The target was a putative pre-16S rRNA nuclease from a Gammaproteobacteria bacterium.

Target sequence: MSLIEAVARPLVVLGFDYGLRRIGVAVGQMITGTATPLETLEQHAGKIDWDGIEAQVNAWNPDAFVVGLPGGPPDAARELKTAIGDFRRALAARFERPTHTIDEAYTSIEAYHHIKTNRQNARAHRRANPGSVHPERMNKGAIDKVAAAILLEAWMTDARSRQRP

Starting minibinder sequence: SEEERRRREEYEEIREESLKSYRELAELLRELSPEEREKLLRPFEPEIKEIEKEPDPEEKLRKKFEVFNEIKETLQQ

Predicted complex (target, then binder):
Amino acid sequence: MSLIEAVARPLVVLGFDYGLRRIGVAVGQMITGTATPLETLEQHAGKIDWDGIEAQVNAWNPDAFVVGLPGGPPDAARELKTAIGDFRRALAARFERPTHTIDEAYTSIEAYHHIKTNRQNARAHRRANPGSVHPERMNKGAIDKVAAAILLEAWMTDARSRQRP
Amino acid sequence: SEEERRRREEYEEIREESLKSYRELAELLRELSPEEREKLLRPFEPEIKEIEKEPDPEEKLRKKFEVFNEIKETLQQ
């Protein structure tokens, strides 16, 4: 890594998996190139929980934000894309930090495969061994913040690839 | 079940410890130049790469907690 790249490197980034009902939040730990799920914020009456977001920003003092964008053709998911655009602008206005994006279609496939593989192996084991107990389903709230972490890790991986031409 | 609850509680504990450890490390690193960060972190690069590849979320958190603490300990010397 060049000295210039090291100077520009953030230490902490917050990632958001924005949805119309819930926002998954994760922290990017740039030293390890990994992310940790933080929280899933509920939207009540269509309102963003800005107090919840501000609490995370105050706790972490992030250098930047990353917001997932839905994949697919330009016309798909227009309502969600518009809401994400509004969300991105509000983040920038409230906290005055760089705000980046990552294509969720790419990231969601990878996350889905990891989750699906682990659950399929547990199911297959239970069917072959009746009476044994094997774990675990994630609830939907846990999925949102985990998805945010996976988005953020994909963004960090993509950012490192651009730095190494 | 009780076992599921216990495992969830253990995961949350290591998650909180690992997060706290990184917040502290990040604040310490902000005091360093980029060159100083590079020199400090280079000995840890193999361990960091293994953490990036760890597929189990709980084990990843444990490894992160350990490396963050080791780096902080090195700074305190």

All structures and binding outcomes below were computed, and none was measured.

## Candidate 1

E4→N/R15→I/F68→H was predicted to weaken binding greatly relative to the starting design, the first reference. In binder helix 1, R15 had rested on target T36 and hydrogen-bonded to the backbone of P37 and L38; isoleucine, lacking side-chain donors, only touched P37. In helix 3, H68 traded phenylalanine's packing against target Q29 and T32 for hydrogen bonds to T32 and T34. Position 4 made no steady contact either way.

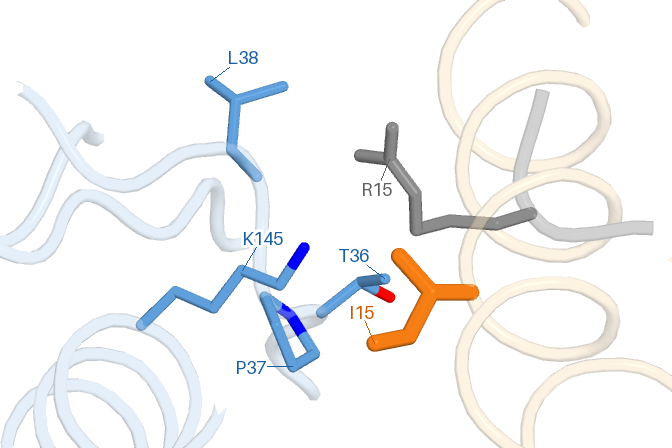
R15→I beside target T36, P37, L38 and K145, with the old side chain gray, the new one orange and target residues blue. Each close-up shows one of several predicted models, with close polar atoms joined by dashes; the discussion ignores those that don't recur across predictions.

## Candidate 2

E12→M/Y22→L left a much weaker predicted binder, with no reliable placement on the target. Binder E12 had only grazed target K145, but Y22 had lain against target Q29 and I31 and hydrogen-bonded to the backbone of L11, M30 and I31. Losing both its ring and hydroxyl was the likelier cause.

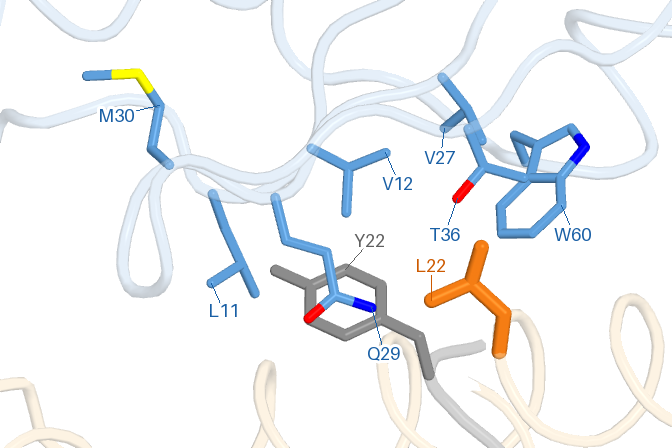
Y22→L among target L11, Q29, M30 and W60.

## Candidate 3

By the model's reckoning, R15→D/L29→F/R37→K bound far more weakly than the reference and could not be docked convincingly. Aspartate could not replace R15 as a donor to the target backbone. Binder L29 had touched target L11 and I31, where phenylalanine may have been too bulky, while helix 2's R37 had also leaned on L11.

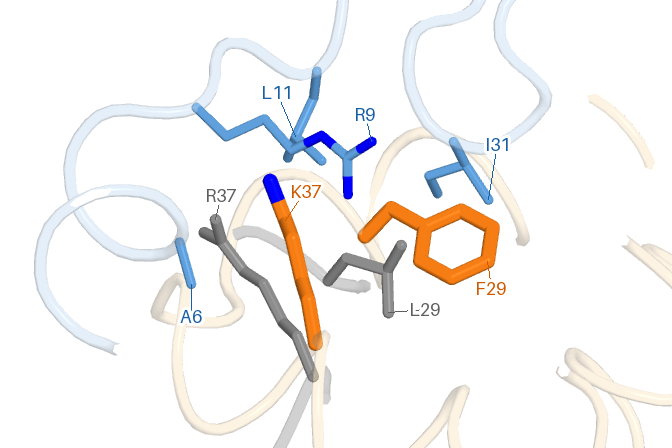
L29→F and R37→K, overlaid on the earlier pose, near target R9, L11 and I31.

## Candidate 4

R23→M/A26→L was expected to lower affinity sharply, and no dependable pose emerged. Binder R23 had lain against target W60, and methionine removed its polar tip. Binder A26 had just reached target L11 and V12, perhaps leaving too little room for leucine.

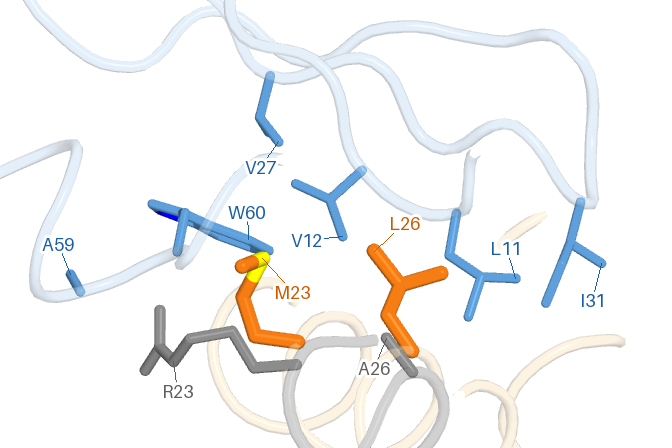
A26→L and R23→M, overlaid on the earlier pose, near target L11, V12 and W60.

## Candidate 5

R15→L/L19→R/L61→F seemed highly unfavorable to modelled binding, and its placement was uncertain. It removed R15's hydrogen bonds and put a charge where binder L19 had nestled among target T36, L38 and W60, both plausible costs. Binder L61 had merely brushed target T36.

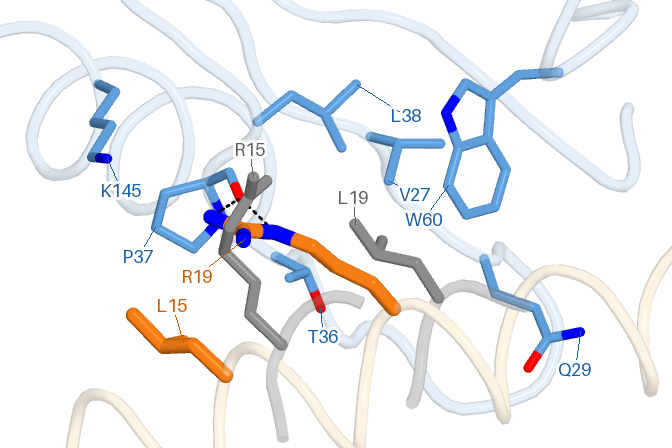
L19→R and R15→L beside target T36, P37, L38 and W60.

## Candidate 6

The computed outcome of P34→Y/L41→N was strongly negative. In binder helix 2, position 34 moved from target V7 to R9, and N41 added a backbone hydrogen bond at target I31, where leucine had supplied nonpolar contact. The binder shifted, gaining salt bridges to target R164 and E153 but losing R15's packing and Y22's bonds to target L11 and M30. The new polar contacts apparently did not compensate.

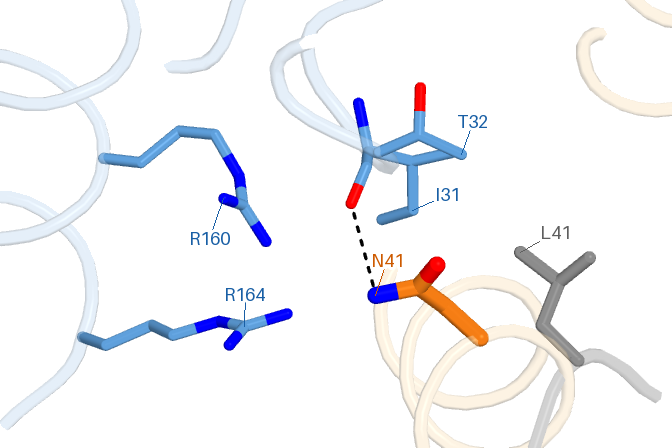
L41→N beside target I31 and T32.

## Candidate 7

R23→K/E52→G was predicted to strengthen binding and became the reference. Binder K23 kept the contact with target W60 and added a hydrogen bond to the A59 backbone. Glycine removed a glutamate that had skimmed target T32 to T34. Either swap could have supplied the gain, which came despite binder Y22 losing its bond to target I31 and binder R37 leaving target L11.

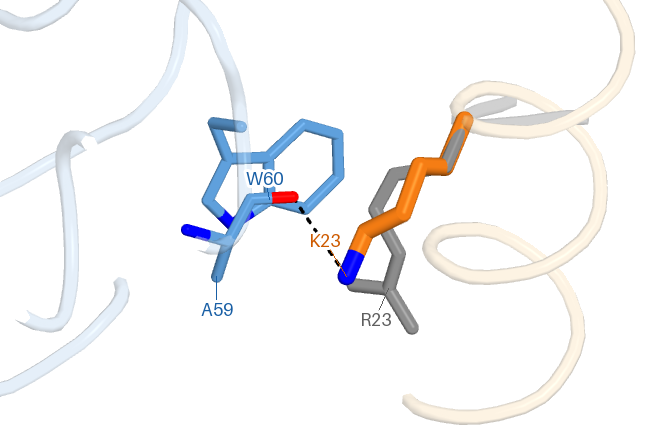
R23→K beside target A59 and W60.

## Candidate 8

R15→A/P34→L/K60→Q left a weaker binder in the prediction. Alanine gave up R15's backbone bonds and scarcely reached target T36. Binder Q60 still touched target T34 but lacked lysine's salt bridge to E153, while binder L34 met target A8. The lost polar contacts offered a plausible explanation.

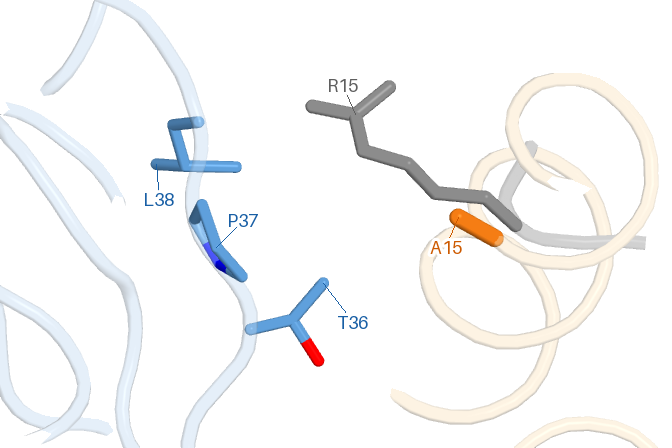
R15→A beside target T36, P37 and L38.

## Candidate 9

The model rated R15→Y/Y22→W/E38→K a weaker binder than the reference. Binder Y15 retained target T36 and the bond to P37, but not that to L38. Binder W22 extended its packing to target V12 and W60 while forfeiting tyrosine's hydrogen bonds, and binder K38 reached target M1. Binder K23 also lost its bond to target A59. Broader packing evidently did not offset the combined changes.

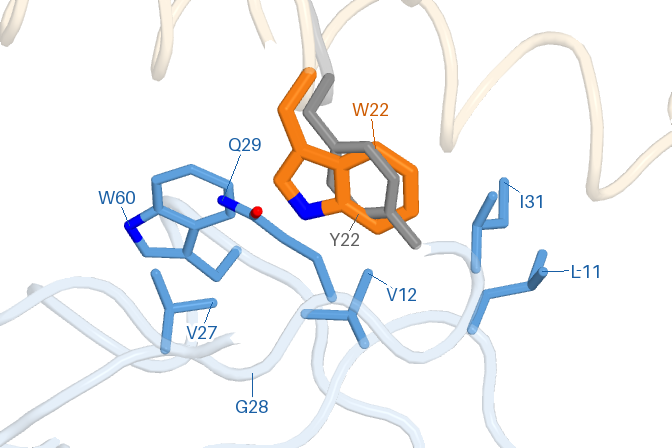
Y22→W among target L11, V12, Q29, I31 and W60.

## Candidate 10

Y22→F/R42→W was expected to leave affinity about intact, and the reference stayed. Binder F22 lost the hydrogen bonds but fitted against target V12, Q29, I31 and W60; W42 made no steady contact. This suggested that the ring at position 22 mattered more than its hydroxyl.

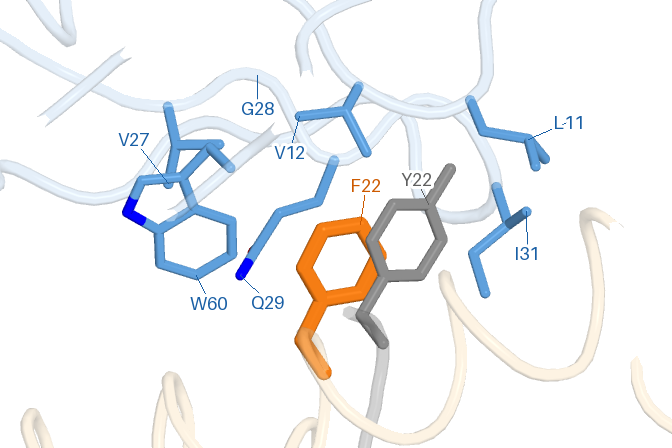
Y22→F among target V12, Q29, I31 and W60.

## Candidate 11

L29→V/K49→R appeared inconsequential for predicted binding and was not kept. Binder V29 preserved leucine's contacts with target L11 and I31, so a smaller aliphatic group seemed sufficient. Neither residue at binder position 49 engaged the target steadily.

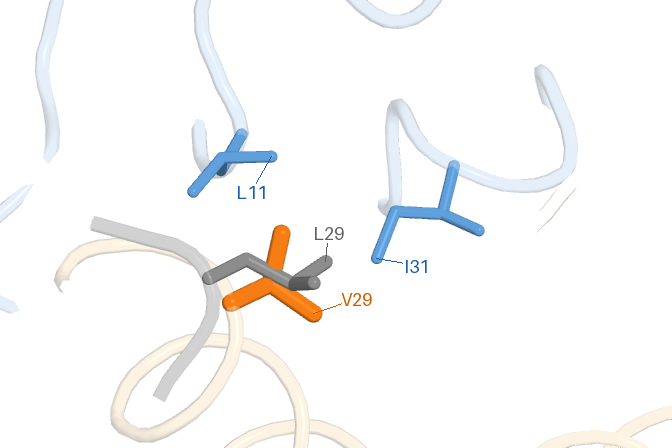
L29→V beside target L11 and I31.

## Candidate 12

The computed outcome of R15→K/P34→L/I48→A was positive, making it the new reference. Binder K15 kept target T36 and the P37 bond, lost the L38 bond and gained a salt bridge to E136, though it remained near the like-charged K145. Binder L34 settled against target E5 and R9, and A48 kept target T32 while releasing I31.

The pose shifted, restoring the binder's Y22 bond to target I31 and R37 contact with target L11, but breaking binder K60's salt bridge. No single swap could be credited; P34→L had also appeared in the unsuccessful candidate 8.

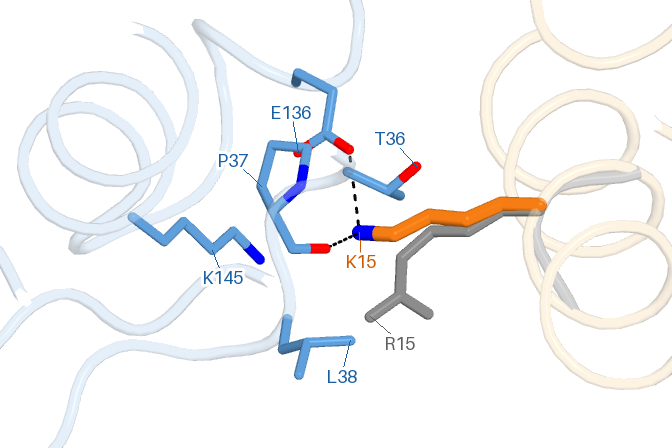
R15→K, with the old binder overlaid on the new pose, near target T36, P37, E136 and K145.

## Candidate 13

E4→Y/Y11→K/R37→W was predicted to weaken binding severely, leaving no credible pose. Binder E4 had been peripheral, but Y11 had touched and hydrogen-bonded to target E136. Binder R37 had lain along target M1 and L11 and bonded to the R9 backbone, an arrangement that rigid tryptophan probably could not reproduce.

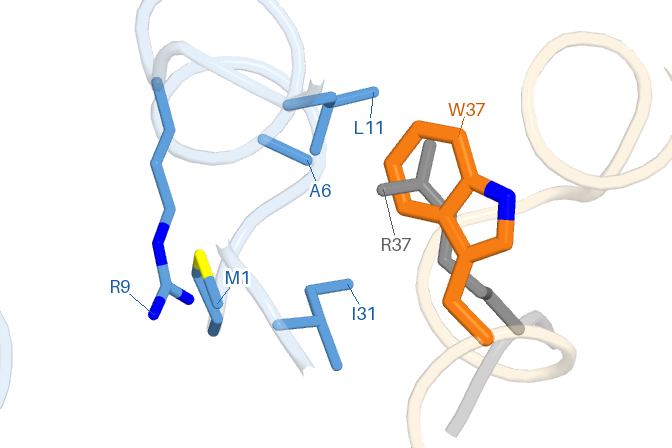
R37→W near target M1, R9 and L11.

## Candidate 14

E4→D/K23→M/R30→Q left a far weaker modelled binder with no settled position. Binder R30 had hydrogen-bonded to the target N61 backbone and paired with D63, a salt bridge unavailable to glutamine. Methionine also replaced binder K23 beside target A59 and W60. Both swaps seemed likelier causes than shortening the peripheral E4.

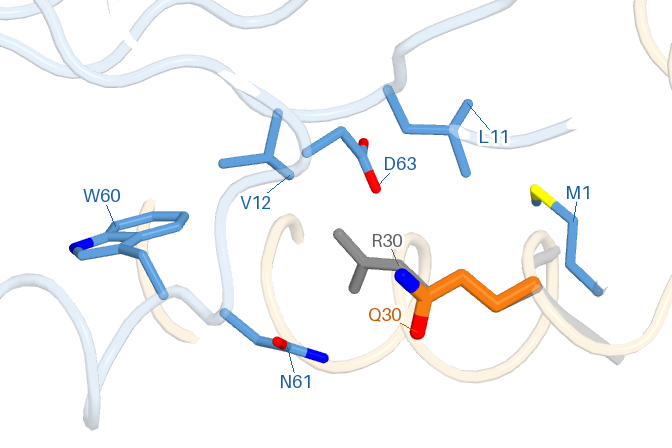
R30→Q, overlaid on the earlier pose, near target N61 and D63.

## Candidate 15

By the model's estimate, K15→A/K63→M bound more weakly than the reference. Alanine lost binder K15's contacts with target T36, P37 and E136. Binder position 63 had no steady target contact before or after, which pointed to position 15 as the probable cause.

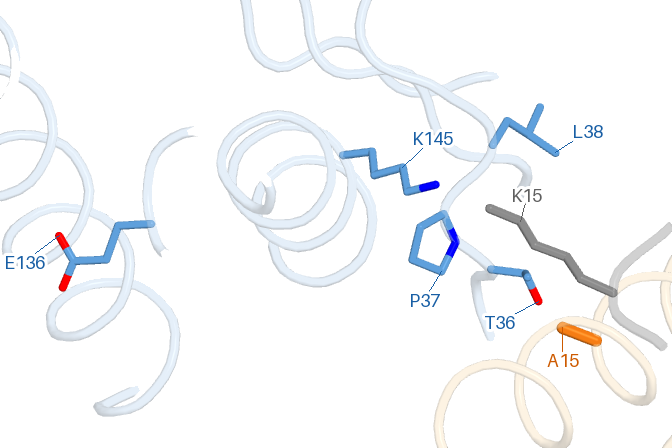
K15→A near target T36, P37 and E136.

## Candidate 16

L19→N/A26→V/E73→A was expected to leave affinity roughly unchanged and was not adopted. Binder N19 gave up target T36 and L38 but kept W60 and hydrogen-bonded to Q29. Binder V26 made fuller contact with target L11 and V12, possibly offsetting the lost packing. Position 73 remained uninvolved.

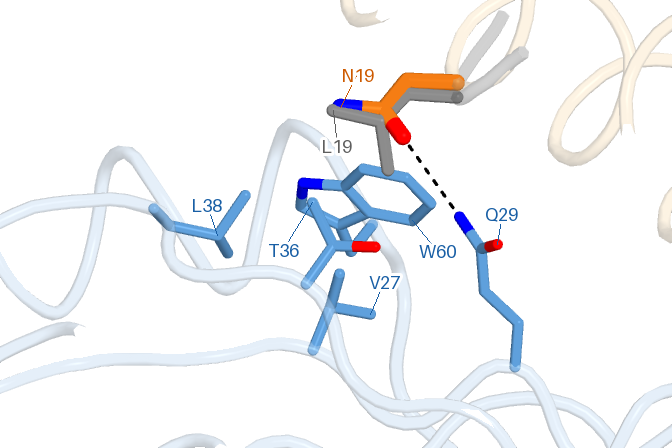
L19→N among target Q29, T36, L38 and W60.

## Candidate 17

R8→P/K23→Q/G52→R seemed neutral for computed binding, so the reference stood. Binder Q23 touched target W60 and bonded to the A59 backbone, while P8 gave up only glancing contacts. Binder R52 bonded to the target T32 backbone but approached the like-charged R160. As the pose shifted, binder K60 regained its salt bridge to target E153 and binder E38 lost one to target R9, changes that may have cancelled.

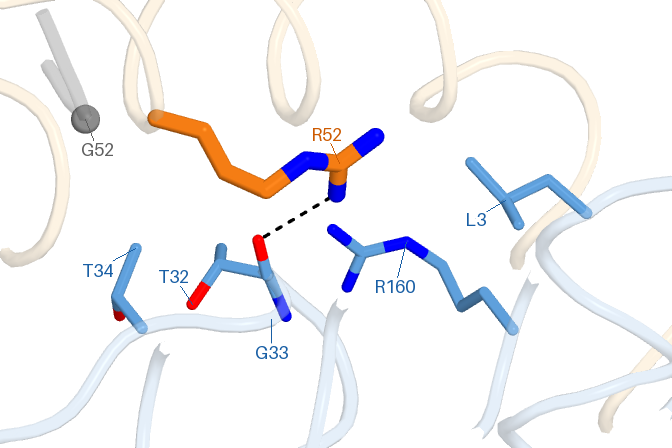
G52→R near target T32, G33 and R160.

## The resulting design

Candidate 12 was the best overall, carrying R15→K/R23→K/P34→L/I48→A/E52→G, with a confidently modelled interface and better predicted binding than the start.

Final sequence: SEEERRRREEYEEIKEESLKSYKELAELLRELSLEEREKLLRPFEPEAKEIGKEPDPEEKLRKKFEVFNEIKETLQQ

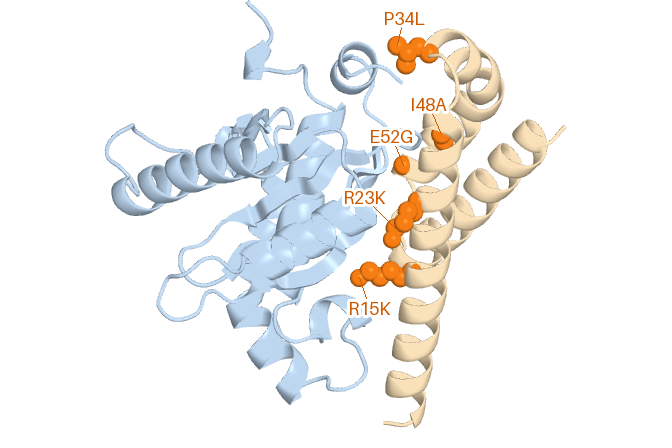
The final complex, with the target pale blue, the binder pale orange and side chains that differ from the start as orange spheres.

## What the predictions favored

Binder helix 1 carried much of the interface, although every candidate combined swaps, so preferences at single positions remained inferences. The predictions favored a long, positive hydrogen-bond donor at position 15, reaching target P37 and, with lysine, E136. They favored tyrosine or phenylalanine at 22, against target Q29 and I31, and a long, polar-tipped residue at 23, beside target W60. Modest side chains suited the nonpolar patches: leucine or asparagine at 19, alanine or valine at 26, and leucine or valine at 29.

Around this core, the favored design retained binder Y11 at target E136, R30 at target D63, R37 along target L11, L41 at target I31, and K64 and F68 beside target Q29. Changes to avoid, judging from the combinations that fared poorly, were removing the positive charge at 15, arginine at 19, leucine or tryptophan at 22, methionine at 23, and bulky residues at 26 or 29. Extra hydrogen bonds or salt bridges did not by themselves ensure better predicted binding.